# Designing a minibinder for an SMI1/KNR4 family protein

The target is a bacterial SMI1/KNR4 family protein.

Target sequence: MAEKLELEFEPETGAGPLDADYVNEEEEMIGWEFPPEFLEFLKKQNGGVPKKKYFPLGENTKVLERFLCLDADYEESKFGDYDIGVVWSDILDRLNDYLVPFAAVFAGDFLCFDYEDEESETVRVVLWNHDLSEDDEPHTTPVADGFEAFLKMLSDE

Starting binder: MMTDEEIEEAFQRVAKRLQKRLSLLEGKKPKPLTEEQVEKYTREIVRKIVYVDRKRAEREERQ

Structure prediction before any mutation:
């Protein structure tokens, strides 16, 4: 657990504690197990707006809006719109079998875990493009080889 | 807000997608589902779709 796995968050932007049964149900519903390091990250802070929110993609700088959450009480929660299952269900027609959103990026894009490569030791991170993705034809751009590698890319400028 | 017809269409579309996971035997596939899980998760997914549509409608009322 390196220091770079412990981000500072804007106050009161995270959902309540992770519910193990809900996590298991979400994994069954979606069809993939979340990376263990991602679940450990959510146990410390269940989603939210990090203070370090900039990351490079090609020649551009992208702005993370927030990490999504796993919120068993999403219908009553202030953060229900950011529940991973809610986001995934909302955009499901424009995903393939391998893409699972875990963070929102301005404006309207999502960072996703991409499970397509079974031979990788890590689950790679890609950016799903809202404007270019169509039904059954998601458009993604590679970002990082894993969740921890992605976190190391985040900066405050 | 979604109409009853839109909700029924979403239900059929989601159910059809999840039913493909009953018979996944080829290569890299998401976890297979039982028939009971298909019914359960179809309802859960549609419930989440309806939720999102409602929240959008509420946001538009505030504008």
């Amino acid at each position: 657990m390196a220091e770079k796995l412990e981000l500072e968050f804007e106050p009161e932007t995270g959902a309540g504690p992770l519910d193990a049964d809900y996590v298991n149900e979400e994994e069954e519903m979606i069809g993939w197990e979340f990376p263990p390091e991602f679940l450990e990250f959510l146990k410390k802070q269940n989603g939210g707006v990090p203070k370090k929110k900039y990351f490079p993609l090609g020649e551009n700088t992208k702005v993370l809006e927030r990490f999504l959450c796993l919120d068993a009480d999403y219908e009553e929660s202030k953060f229900g719109d950011y529940d991973i299952g809610v986001v995934w269900s909302d955009i499901l027609d424009r995903l393939n079998d391998y893409l699972v959103p875990f963070a929102a990026v301005f404006a309207g894009d999502f960072l996703c875990f991409d499970y397509e490569d079974e031979e990788s030791e890590t689950v790679r991170v890609v950016l799903w493009n809202h404007d270019l993705s169509e039904d059954d034809e998601p458009h993604t751009t590679p970002v990082a080889d894993g969740f921890e590698a992605f976190l190391k890319m985040l900066s405050d400028e | 807000m979604m109409t009853d017809e839109e909700i029924e269409e979403a239900f059929q579309r989601v159910a059809k997608r999840l039913q493909k996971r009953l018979s996944l035997l080829e290569g890299k596939k998401p976890k297979p589902l039982t028939e009971e899980q298909v019914e359960k998760y179809t309802r859960e997914i549609v419930r989440k779709i309806v939720y999102v549509d409602r929240k959008r409608a509420e946001r538009e009322e505030r504008q």

All structures and outcomes here are computational predictions, not measurements.

## The middle of the second helix

The binder's I45 rests against the target's M29, W88 and S89. Does I45W affect binding?

It seems to: predicted binding weakens sharply. The tryptophan touches W88 and L92 but leaves M29 and S89, and the binder's R13 and R17 lose their bonds to the target's D93 and L92. The ring is probably too bulky here.

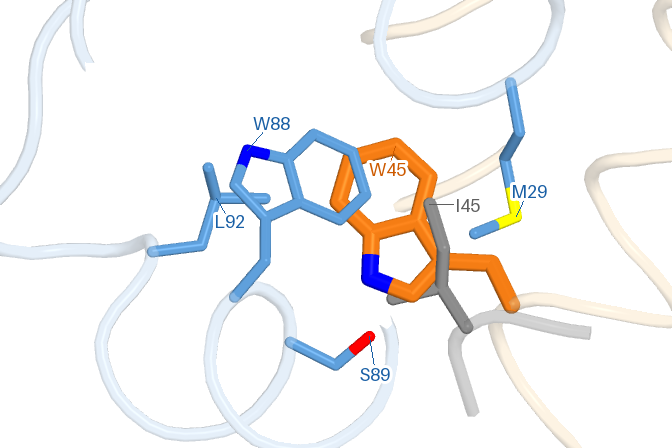
Close-up of I45W near target M29, W88, S89 and L92, with the old side chain gray, the new one orange and target residues blue. In every panel, a dashed line is a polar contact in that particular model; the description keeps to bonds found in a majority of the models.

What does I45V, a smaller side chain against the same patch, do to affinity?

It has no discernible effect on predicted affinity, so isoleucine stays. Valine gives up W88 but keeps M29 and S89, which apparently suffices.

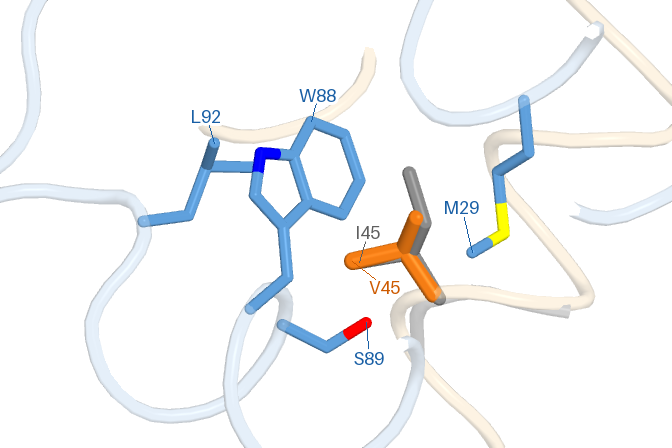
Close-up of I45V with target M29, W88, S89 and L92.

One turn along, the binder's I49 leans on the target's S89. Is I49P a better binder than the current lead, still the starting design?

No, it is predicted to be much poorer, and no reliable bound arrangement emerges. Proline cannot donate a backbone hydrogen bond, so it probably disrupts this helix.

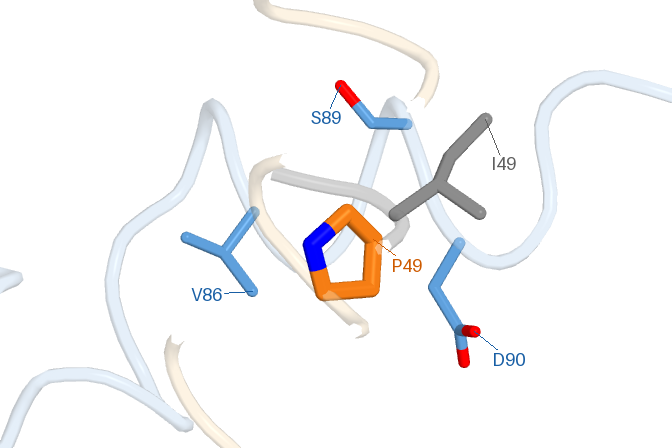
Close-up of I49P with target V86, S89 and D90.

## Basic residues on both helices

On the binder's first helix, R21 hydrogen-bonds to the backbone of target E28 and M29. Is R21K deleterious?

Yes, predicted binding falls. Lysine bonds to the backbone of target I30 instead, and the binder's loop loses backbone hydrogen bonds to target Y98 and E118. Charge alone seems insufficient: arginine's broad tip may be needed to span neighboring carbonyls.

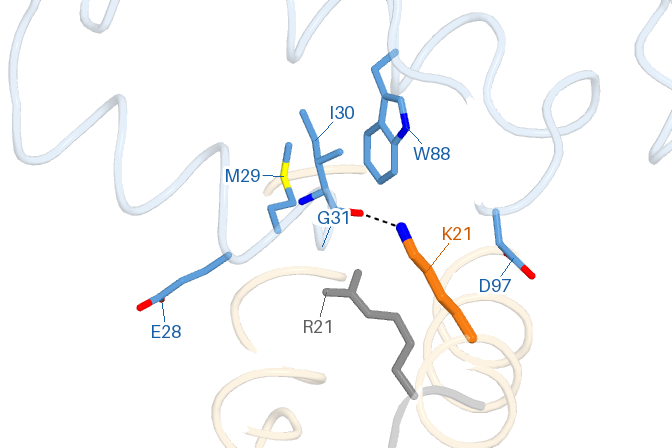
Close-up of R21K with target E28, M29, I30 and G31.

On the second helix, K48 forms salt bridges with target E26 and D83, hydrogen-bonds to Y22, and lies against Y74, G85 and V86. Does K48E change binding?

It appears to: predicted binding is far weaker, and the binder has no dependable placement. The new carboxylate is probably repelled by the acids that lysine paired with.

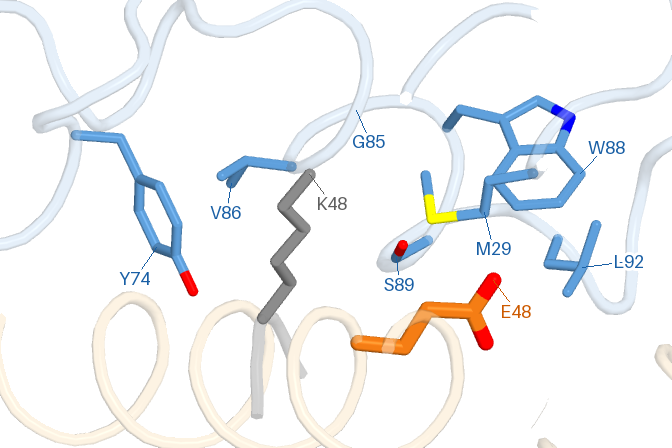
Close-up of K48E laid onto the earlier design's pose, with target M29, Y74, G85, V86 and S89.

How does affinity respond to R21L, which puts a hydrocarbon where arginine bonds to the backbone of target E28 and M29?

Predicted affinity drops steeply. Leucine finds no lasting partner and the binder shifts, with its K16 and K20 now pairing with target D135 and D136. Together with R21K, this suggests that arginine's hydrogen bonds help hold the binder in position.

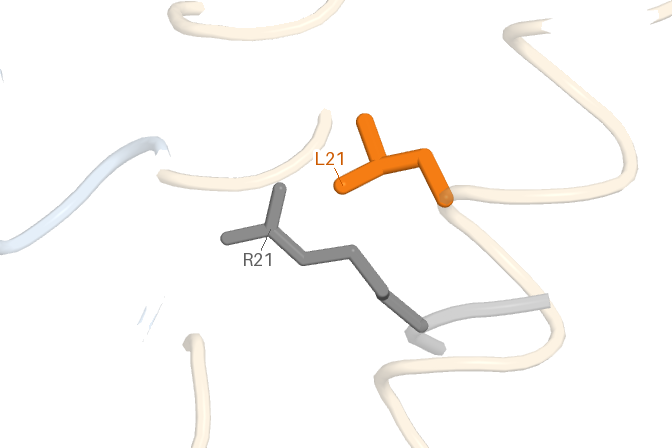
Close-up of R21L, with the old binder laid onto the new pose and no target residues drawn.

## The loop and the second helix

In the binder's loop, K28 touches target Y98 and E118 and hydrogen-bonds to both through its backbone. Does K28P make a better binder?

No, the two are predicted to be on par, and the edit is not kept. Proline loses the hydrogen bonds but still touches both residues. Those bonds seem dispensable, or perhaps a stiffer loop compensates.

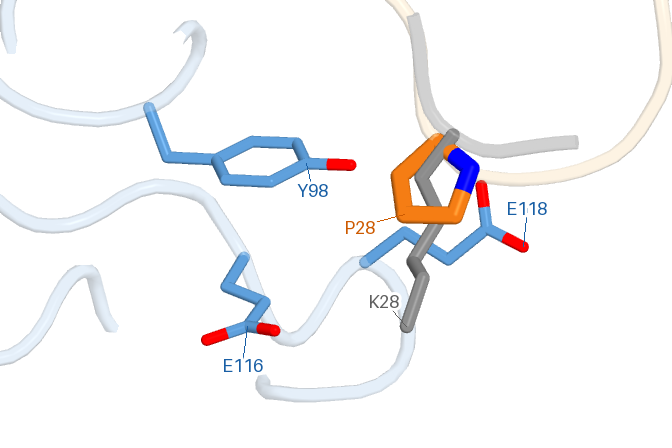
Close-up of K28P with target Y98, E116 and E118.

Is I45Y harmful at the position where isoleucine meets target M29, W88 and S89?

Yes, it is predicted to weaken binding. Tyrosine keeps M29 and S89 and trades W88 for L92, while the binder's K48 loses its salt bridge to D83 and R17 its bond to L92. Like tryptophan, it probably crowds a space better suited to isoleucine or valine.

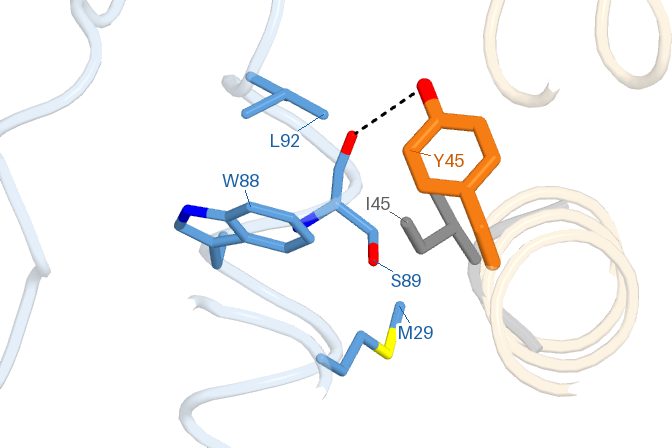
Close-up of I45Y with target M29, W88, S89 and L92.

The binder's K48 reaches target Y22, E26 and D83 while lying along Y74, G85 and V86. Does K48R make a difference?

It seems to: predicted binding improves, and this variant becomes the current lead. Arginine gives up the D83 salt bridge but keeps lysine's other partners and adds contact with M29 and S89. Its broad, flat end probably fills this space between target helices more fully.

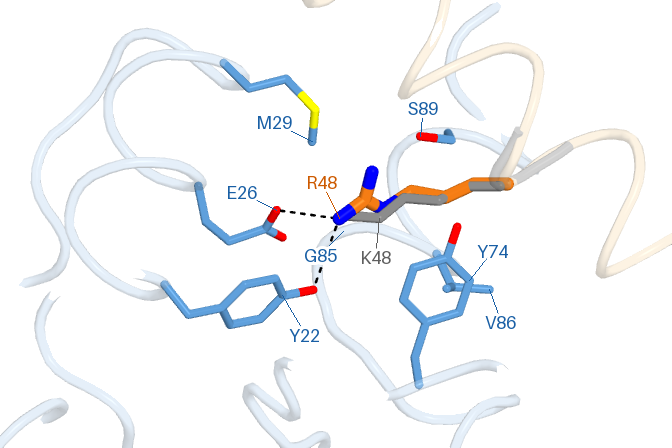
Close-up of K48R with target Y22, E26, M29, Y74, G85, V86 and S89.

P30, in the binder's loop, sits against target G31, W32 and D97. What is the effect of P30E on affinity?

Predicted affinity increases, and the current lead now carries K48R+P30E. Glutamate itself touches only W32, but the binder's R17 and K20 gain salt bridges to target D97, and its K29 bonds to the backbone of E118. Removing proline may let the loop and first helix settle more favorably.

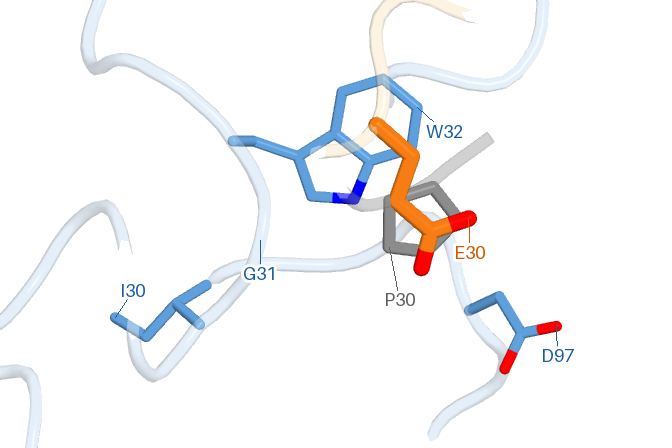
Close-up of P30E with target I30, G31, W32 and D97.

Does E30R, reversing the charge that lies against target W32, outdo the current lead?

No, predicted binding is about equal, so glutamate stays. Arginine touches G31 and W32, bonds to the backbone of I30 and pairs with D97, while the binder's R17 trades D97 for D136. Since either charge serves, the earlier gain plausibly came from removing proline.

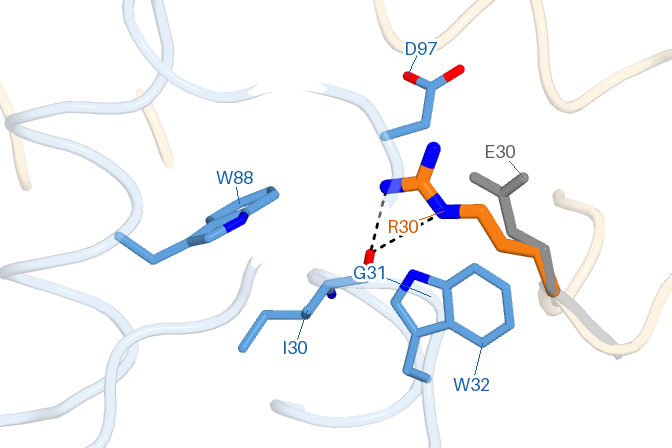
Close-up of E30R with target I30, G31, W32 and D97.

## Polar contacts across the interface

Near the end of the binder's second helix, R59 forms a salt bridge with target D81. Is R59F deleterious?

No, it is predicted to be neutral, and is not adopted. Phenylalanine makes no persistent contact with the target. The lost salt bridge probably contributes little, as is common for ion pairs exposed to water.

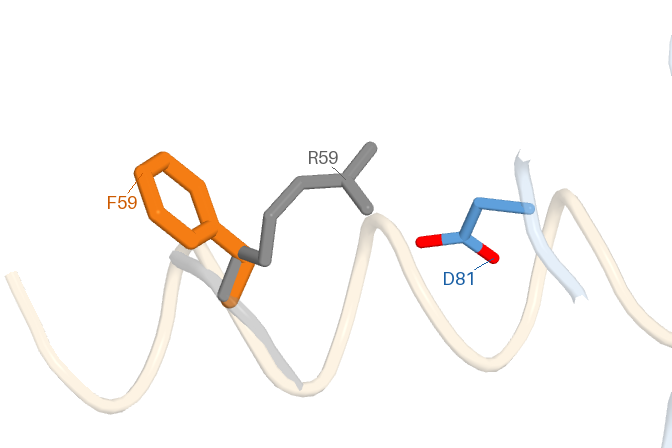
Close-up of R59F with target D81.

The binder's R48 bonds to target Y22 and E26 and lies against M29, Y74, G85, V86 and S89. Does R48H alter binding?

It doesn't appear to in the prediction, and arginine stays. Histidine loses Y22 and E26, keeps the rest, and hydrogen-bonds to S89 and the backbone of G85. A snug fit with hydrogen bonds can apparently stand in for the salt bridge, although glutamate's negative charge was not tolerated.

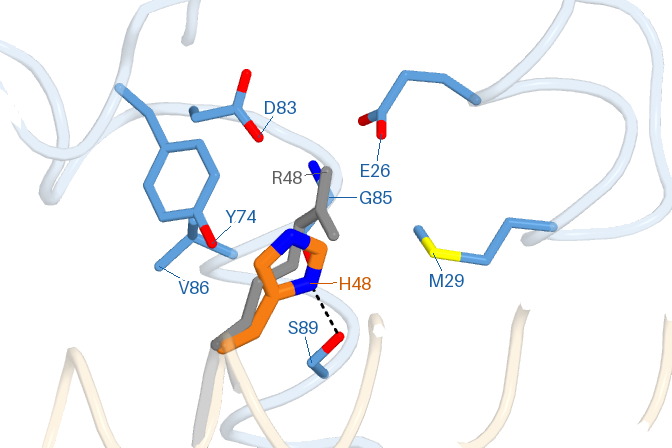
Close-up of R48H with target E26, M29, Y74, G85, V86 and S89.

Early in the binder's second helix, Q37 hydrogen-bonds to target E28. What does Q37R do to affinity?

Predicted affinity decreases, even though arginine forms a salt bridge with E28. The binder's K29 trades its backbone bond with target E118 for contacts with E33, Y115 and S120, while K20 loses D97 and R17 loses the backbone of L95. This rearrangement may cost more than the new pair provides.

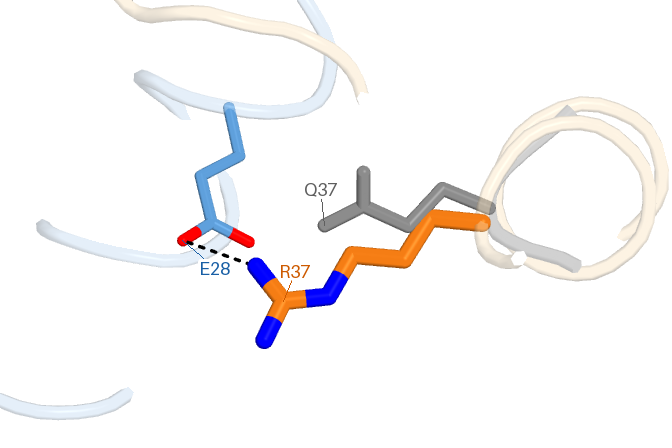
Close-up of Q37R with target E28.

The binder's loop residue K31 touches target E27, pairs with E33 and shares a backbone hydrogen bond with G31. Is K31R the better binder?

No, it is predicted to match the current lead, which is retained. Arginine keeps the G31 bond and the E33 salt bridge, and exchanges E27 for a salt bridge with E28. Either basic residue seems to suit this acidic stretch.

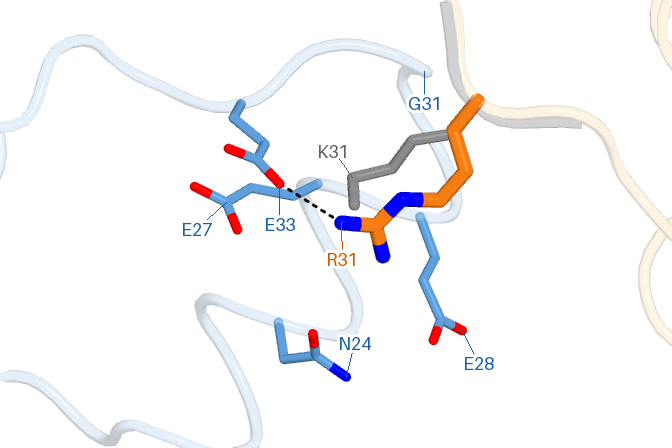
Close-up of K31R with target E27, E28, G31 and E33.

On the binder's first helix, R13 lies against target D93 and forms a salt bridge with it. Does R13G hurt binding?

No, the prediction is neutral, and arginine stays. Glycine has no regular contact with the target, so this ion pair, like that of R59, seems expendable on its own.

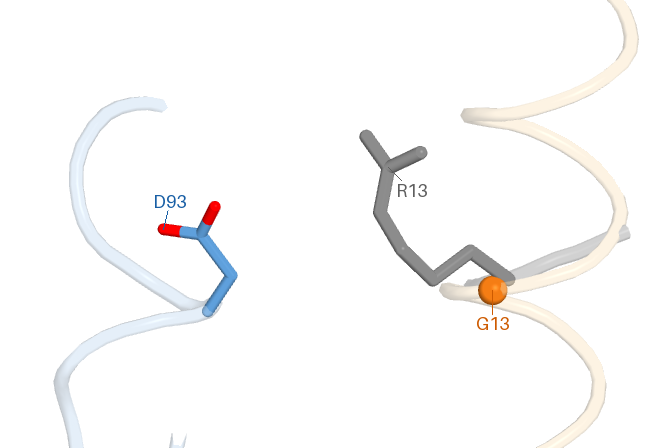
Close-up of R13G with target D93.

## What the target wants

The best design carries K48R+P30E and is predicted to bind far better than the starting binder, with a confidently modelled interface.

Final binder: MMTDEEIEEAFQRVAKRLQKRLSLLEGKKEKPLTEEQVEKYTREIVRRIVYVDRKRAEREERQ

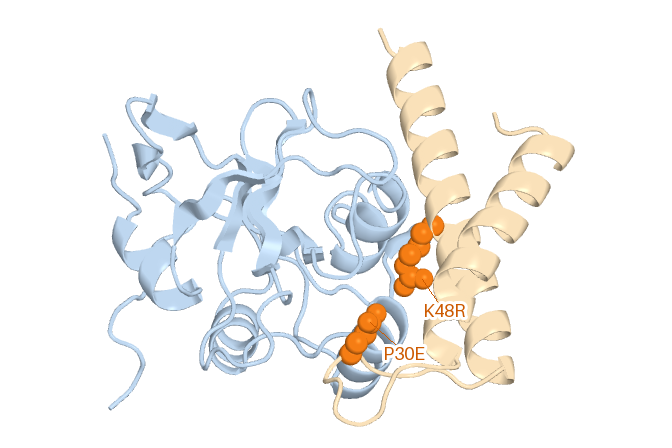
The whole final complex, with the target pale blue, the binder pale orange and side chains that differ from the start shown as orange spheres.

The predictions favor an unbroken second helix lying across the target's M29, Y74, V86 and S89. Binder position 45 suits a compact branched side chain, isoleucine or valine. Position 48 does best with arginine or histidine, both of which reach M29 and S89. The binder's Y41 and Y51 also make broad contact along this helix, but neither was varied.

Away from that patch, the predictions favor arginine at binder position 21, bonding to the backbone of target E28 and M29. They prefer glutamate or arginine to proline at position 30, and glutamine to arginine at 37. Positions 13, 28, 31 and 59 each tolerate the edit tried there, and an extra salt bridge to this acidic target does not guarantee a gain.

The edits the predictions disfavor most are large aromatics at binder position 45, an acid at 48, proline at 49 and the loss of arginine at 21.